The target was a DUF2442 domain-containing protein from Burkholderiaceae.

Target sequence: MKGAAVNVHFDARFMVLDLADGRAAHFPLSQFPALASASPMEREHFAISIDKQRLYWPELQQDLSVTALLQPLDENTLH

Starting nanobody, numbered sequentially rather than by an antibody scheme: EVQLVESGGGLVQAGGSLRLSCVASGIDVSTHVIAWYRQPPGNERDWVATIWRESITYADSVKGRFTVSRDNAKNTLYLQMNSLEPEDTATYYCWDFHYDIWGQGTLVTVSS

Here is the predicted structure of the unmutated complex.
Amino acid sequence: MKGAAVNVHFDARFMVLDLADGRAAHFPLSQFPALASASPMEREHFAISIDKQRLYWPELQQDLSVTALLQPLDENTLH
Amino acid sequence: EVQLVESGGGLVQAGGSLRLSCVASGIDVSTHVIAWYRQPPGNERDWVATIWRESITYADSVKGRFTVSRDNAKNTLYLQMNSLEPEDTATYYCWDFHYDIWGQGTLVTVSS
């Protein structure tokens, strides 16, 4: 199933992906070494594609597929 | 319709300079993540540089020699290439991240 990303934000341990249906997915920041080592400003400087399925951090050369991020999740990991 | 059109390629001697243009339509270059890539003959596309807002990043192989700039009034990106080397020979493309759209490319040949 496709989720549509509307925002990304971070806390000390997680990247949090906000979805258009109001749910949020949490991913351990350790899964993304470039983001884990980045400054808070670099982490917040990202773009979401028009179809809301791709995330890109140009300064880090990090791109992520929303579909790929969500495919292994079950309902217990979405809030 | 979203389009990106590159121009300005040609034959140049090693040590020379060339400026490429990427004219966009259907998008606003000031609000999109846009990048330059290049494809050397017989090889895969390599990332060259990316611009988004005030942030410009470069591949290590071109840093200090290539400069990206933007003219919002013309909806155009430029790639200024200085101190060109034969290894810079490639077809150069611009790419829009948001729509995942590529231009048709412009060929740069650097002779020794």

Every structure and binding outcome here is a prediction, with no experimental measurement behind it.

The first trial made four substitutions in the nanobody: V33K, F97S, Y99W and D100S. Computed binding fell sharply, so the starting design remained the reference, the best design so far. There, V33 in CDR1 lay against target Y56 and P58. In CDR3, F97 covered target A47 to S49 and R54 to Y56, Y99 met target I50, and D100 met target R54. The variant could not be placed reliably. Losing the F97 ring was a plausible cause, but no substitution was isolated.

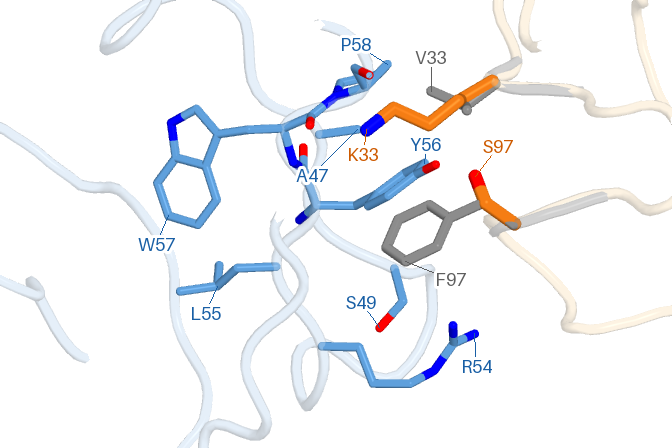
F97S and V33K are overlaid on the reference pose near target A47, R54, Y56 and P58, with old side chains gray, new ones orange and target residues blue. Throughout, dashed lines are the polar contacts of just the one model drawn; the discussion ignores those that don't recur across predictions.

Trial 2, H98Q, left computed binding about level, and the reference stayed. Glutamine kept the main-chain hydrogen bond to target I50 and leaned on that residue, while a backbone hydrogen bond to target R54 disappeared. A bond between backbones needs no particular side chain, which may explain the tolerance.

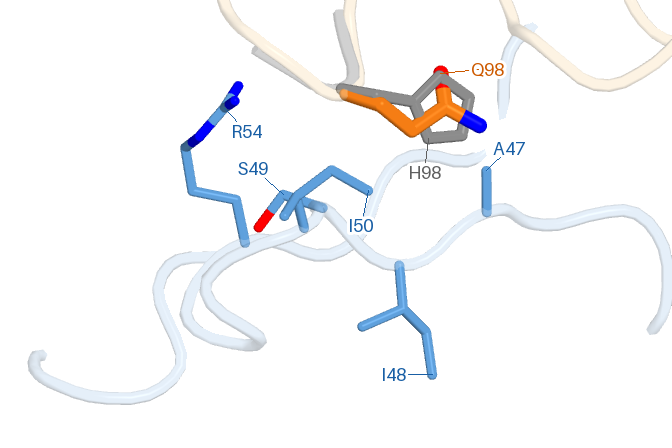
H98Q is shown beside target S49, I50 and R54.

Y99L, in trial 3, was predicted to destabilize the complex and was dropped. Tyrosine had rested against target I50, whereas the leucine variant had no dependable binding position. Since leucine is also hydrophobic, the ring's broad shape may have mattered.

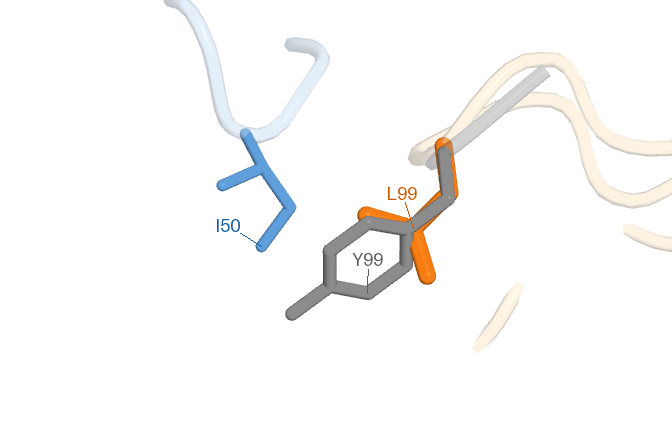
Y99L is shown with target I50.

Trial 4 introduced R53K in CDR2, which was superior by the score and became the reference. Arginine had only grazed target H45, and lysine made no lasting target contact. Elsewhere, nanobody W95 gained a contact with target Y56. The benefit may have been indirect, as the contacts at position 53 did not explain it.

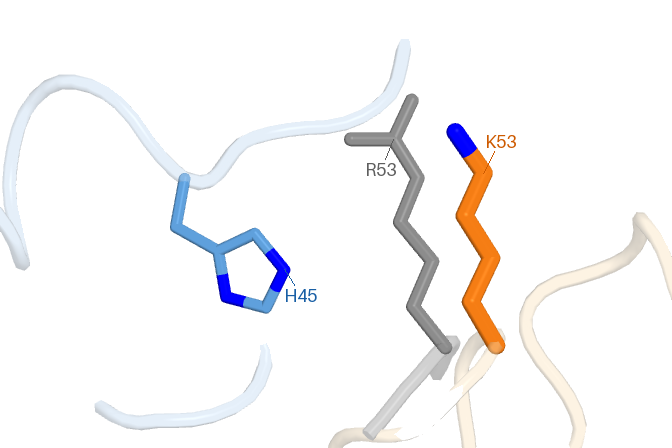
R53K is shown with target H45.

Trial 5 combined T57V, F97W, H98N and Y99N, a set that was expected to hurt and was discarded. The old residues had touched target E59, I50 and the patch around A47 and Y56, but the variant's placement was uncertain. A bulkier ring at 97 or a missing ring at 99 could have contributed.

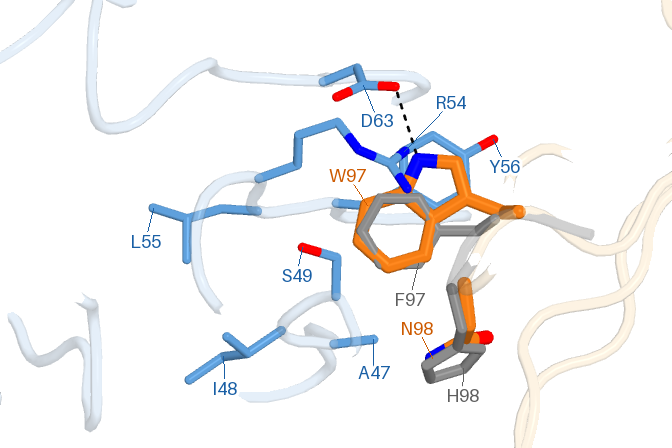
F97W and H98N appear with target A47, S49, R54 and Y56.

With V33L in trial 6, computed binding went up, and leucine joined the reference. It retained valine's contacts with target Y56 and P58 and also reached A47. Nanobody W52 gained a hydrogen bond to the backbone of target F46. The longer hydrophobic side chain probably filled the space over this largely nonpolar patch more completely.

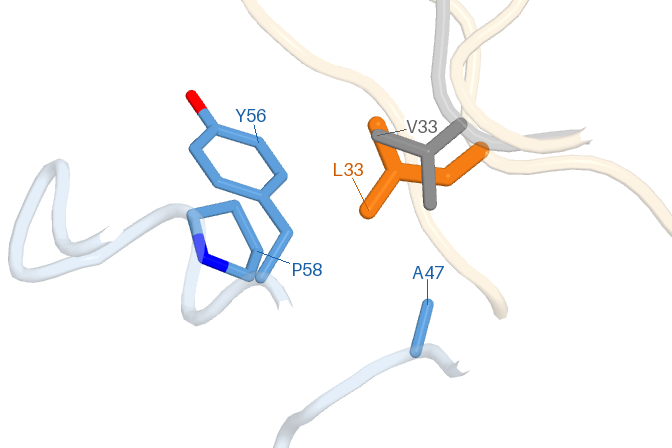
V33L is shown with target A47, Y56 and P58.

Trial 7 brought D28T, V29I, S55T and T57N together. The set was predicted to stabilize the complex, and all four were carried forward. CDR1 positions 28 and 29 had no persistent target contact before or after. In CDR2, T55 gave up serine's hydrogen bond to target E59 and merely brushed target H45 and E59, while N57 sat against E59 as threonine had. These contacts offered no clear reason for the gain.

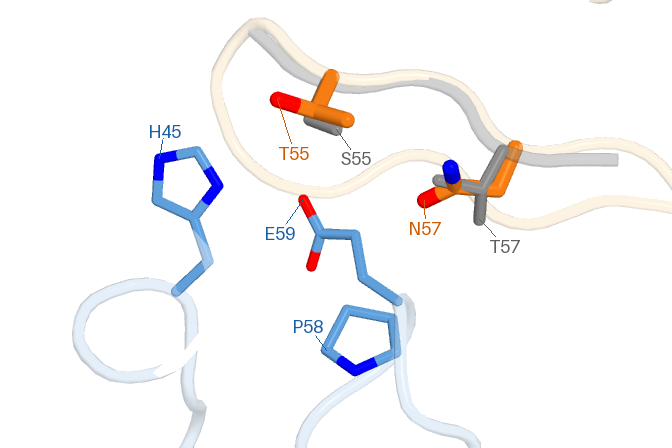
T57N and S55T appear near target H45, P58 and E59.

In trial 8, W52H lowered computed binding and was rejected. This CDR2 tryptophan had spanned target H45, F46, A47 and P58. Histidine formed a hydrogen bond to H45 and still touched A47, but lost P58 and F46, including the backbone bond. The new polar contact apparently could not make up for the smaller ring.

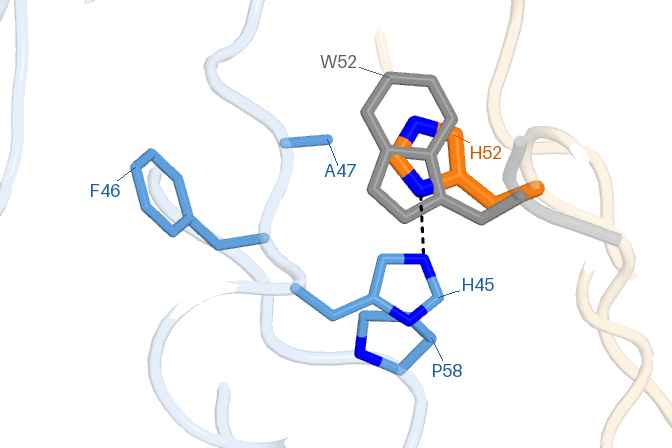
W52H is shown among target H45, F46, A47 and P58.

Trial 9, N57Y, was inferior by the score, so asparagine stayed. Tyrosine kept the contact with target E59, reached P58 and hydrogen-bonded to H45, while nanobody W95 picked up target Y56. The added contacts did not explain the decline, a reminder that a busier interface need not be a better one.

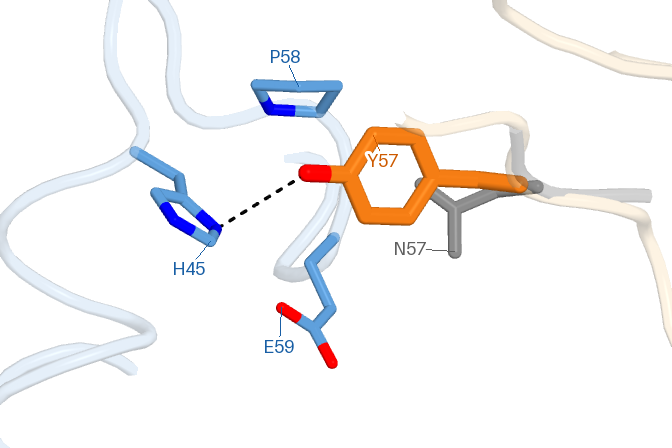
N57Y is shown beside target H45, P58 and E59.

Trial 10 tested L33V, I34M, N57T and H98Q. Computed binding dropped steeply, and the reference held. Valine lost target A47, position 34 stayed out of steady contact, T57 still met target E59, and Q98 kept the backbone bond to target I50. Nanobody T55 also settled against E59. Undoing the earlier leucine gain probably contributed, though it may not account for the whole drop.

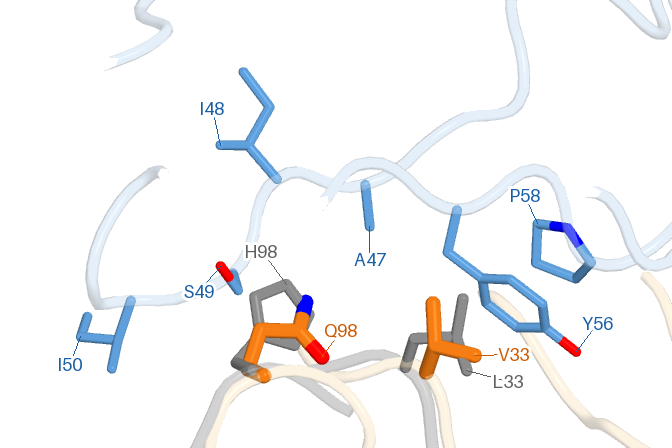
H98Q and L33V appear with target A47, I50, Y56 and P58.

W52L, N57K, H98Q and Y99W, in trial 11, were predicted to destabilize the complex strongly and were not kept. Leucine at 52 lost target A47 and the hydrogen bond to target F46. K57 remained against target E59, Q98 touched target S49 and I50, and W99 still met I50. The loss at 52 echoed trial 8, but the other substitutions could have shared the blame.

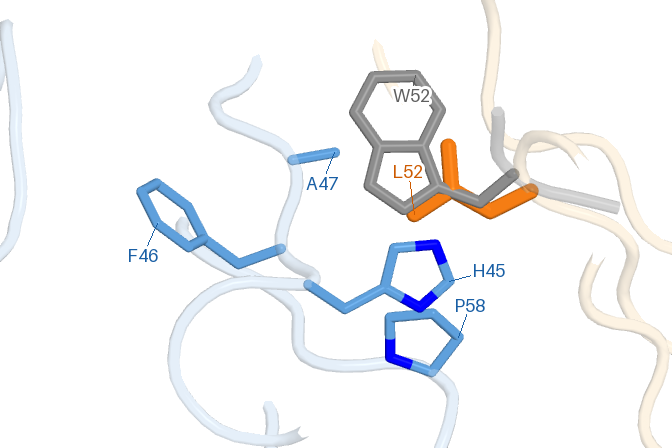
W52L is shown among target H45, F46, A47 and P58.

Trial 12 made the single substitution Y99P, which was far inferior by the score and was set aside. Where tyrosine had contacted target I50, the variant yielded no trustworthy arrangement. Proline removes the aromatic ring and restricts the backbone, so it may also have disturbed the neighboring bond from nanobody H98 to I50.

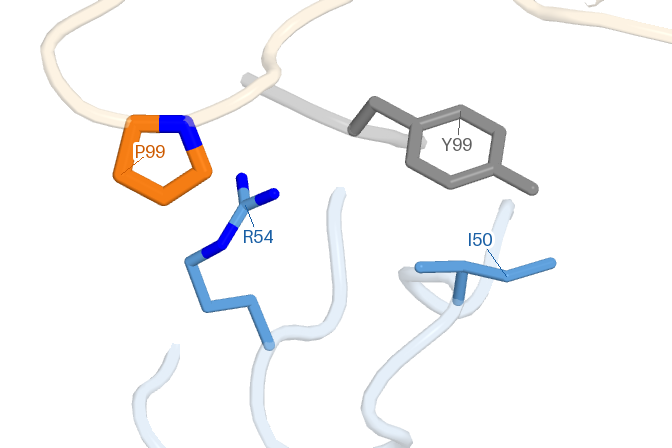
Y99P is overlaid on the reference pose near target I50 and R54.

Trial 13 combined W52F, K53L, F97I and Y99G. Computed binding went far down, leaving the reference unchanged, and no reliable complex emerged. The set shrank the aromatic side chains that had covered target H45 to I50 and the strand around Y56, probably removing too much buried surface at once.

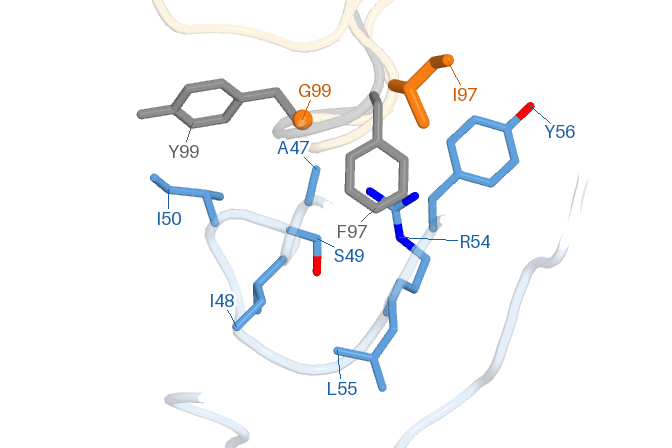
F97I and Y99G are overlaid on the reference pose near target A47, I50, R54 and Y56.

In trial 14, L33V, T55S, I56T and H98Q were expected to hurt considerably, and none was retained. Serine regained its hydrogen bond to target E59, Q98 preserved the bond to target I50, and position 56 still made no lasting contact. Valine again lost target A47. That was the clearest contact change in common with trial 10, although both sets also contained H98Q.

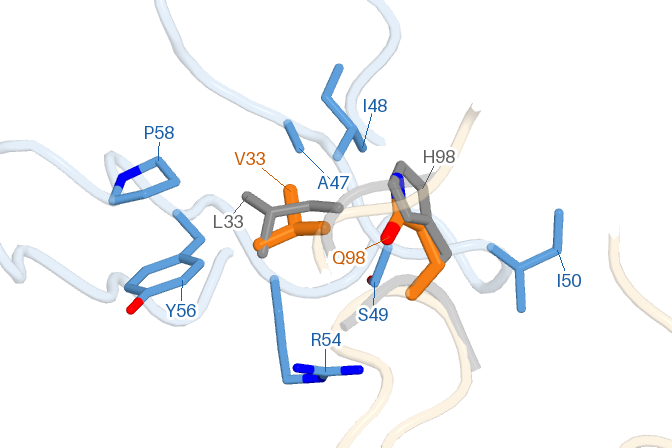
H98Q and L33V are drawn with target A47, I50, R54, Y56 and P58.

H98Y, in trial 15, cut computed binding sharply, so histidine remained. Tyrosine kept the backbone bond to target I50, added one to R54 and lay along A47 to S49. However, nanobody L33 lost target A47, T50 lost target P58, and W52 lost its bond to target F46. The larger ring seemed to make room for itself at the expense of the wider interface.

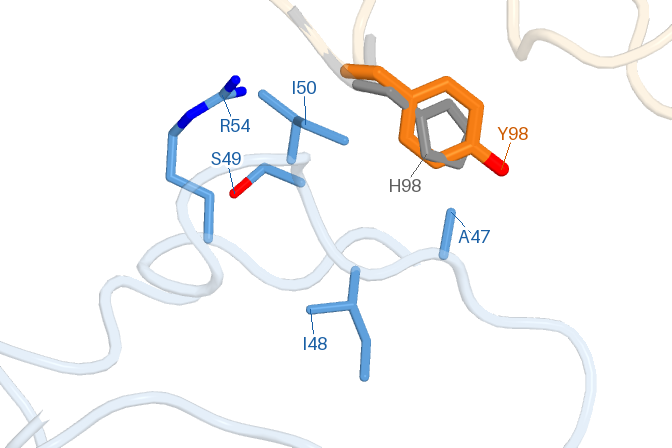
H98Y is shown with target A47 to I50 and R54.

Trial 16 tried L33V, W52Y, N57T and Y99N, which proved greatly inferior by the score and left the reference in place. Y52 reproduced tryptophan's contacts, and T57 stayed against target E59. Valine lost target A47, N99 only skimmed target I50 and R54, and nanobody T50 lost target P58. Poorer packing at 33 and 99 was a reasonable, unproven explanation.

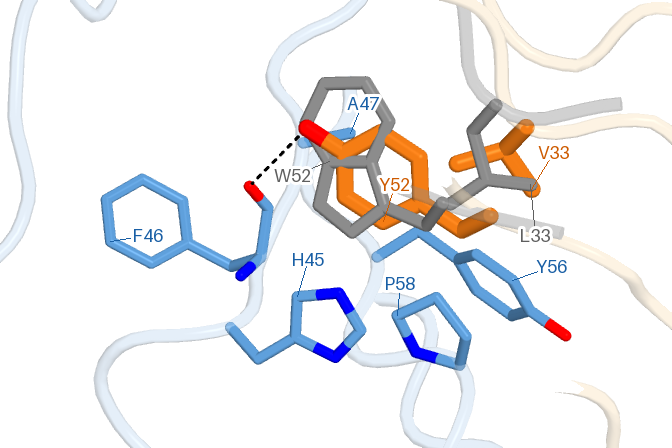
W52Y and L33V appear among target H45, F46, A47, Y56 and P58.

Trial 17, Y99D, was predicted to destabilize the complex and was not adopted. Aspartate made only glancing contact with target I50 and R54, though nanobody H98 gained packing against I50. A short, charged side chain was probably a poor partner for isoleucine, even with an arginine nearby.

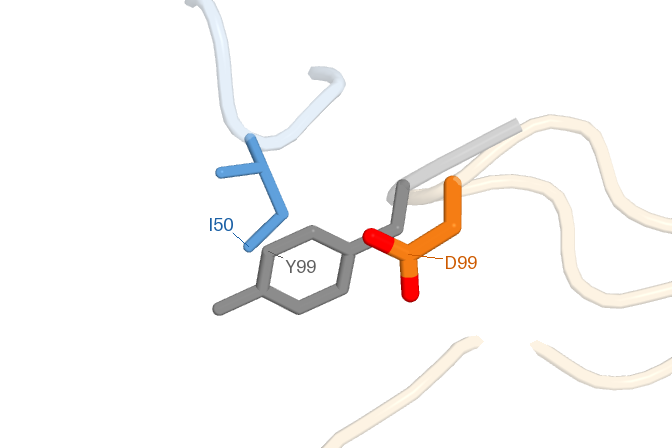
Y99D is shown with target I50.

The best design overall came from trial 7. It carried D28T, V29I, V33L, R53K, S55T and T57N, was far superior to the start by the score, and had a confidently predicted interface.

Final sequence: EVQLVESGGGLVQAGGSLRLSCVASGITISTHLIAWYRQPPGNERDWVATIWKETINYADSVKGRFTVSRDNAKNTLYLQMNSLEPEDTATYYCWDFHYDIWGQGTLVTVSS

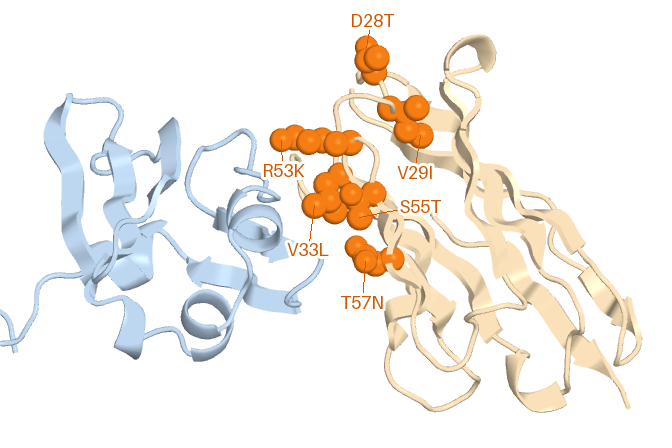
The final complex is shown with the target pale blue, the nanobody pale orange and side chains that differ from the start as orange spheres.

Against this target, the predictions favored an interface carried by aromatic side chains: nanobody W52 over target H45 to A47 and P58, F97 across the target's A47 to S49 loop and R54 to Y56 strand, and Y99 against target I50. Single substitutions supported W52 and Y99, while the case for F97 rested on its contacts and on combined changes. Leucine was preferred to valine at 33, apparently for its reach to target A47. Nanobody W47, T50 and D100 added contacts with target Q61, P58 and R54, respectively.

Position 98 supplied a backbone bond to target I50, with histidine or, in its one isolated test, glutamine. Asparagine suited 57 beside target E59, and lysine was favored over arginine at 53 for unclear reasons. The predictions argued against histidine at 52, against leucine, aspartate or proline at 99, and against tyrosine at 57 or 98, where extra contacts came with lower computed binding.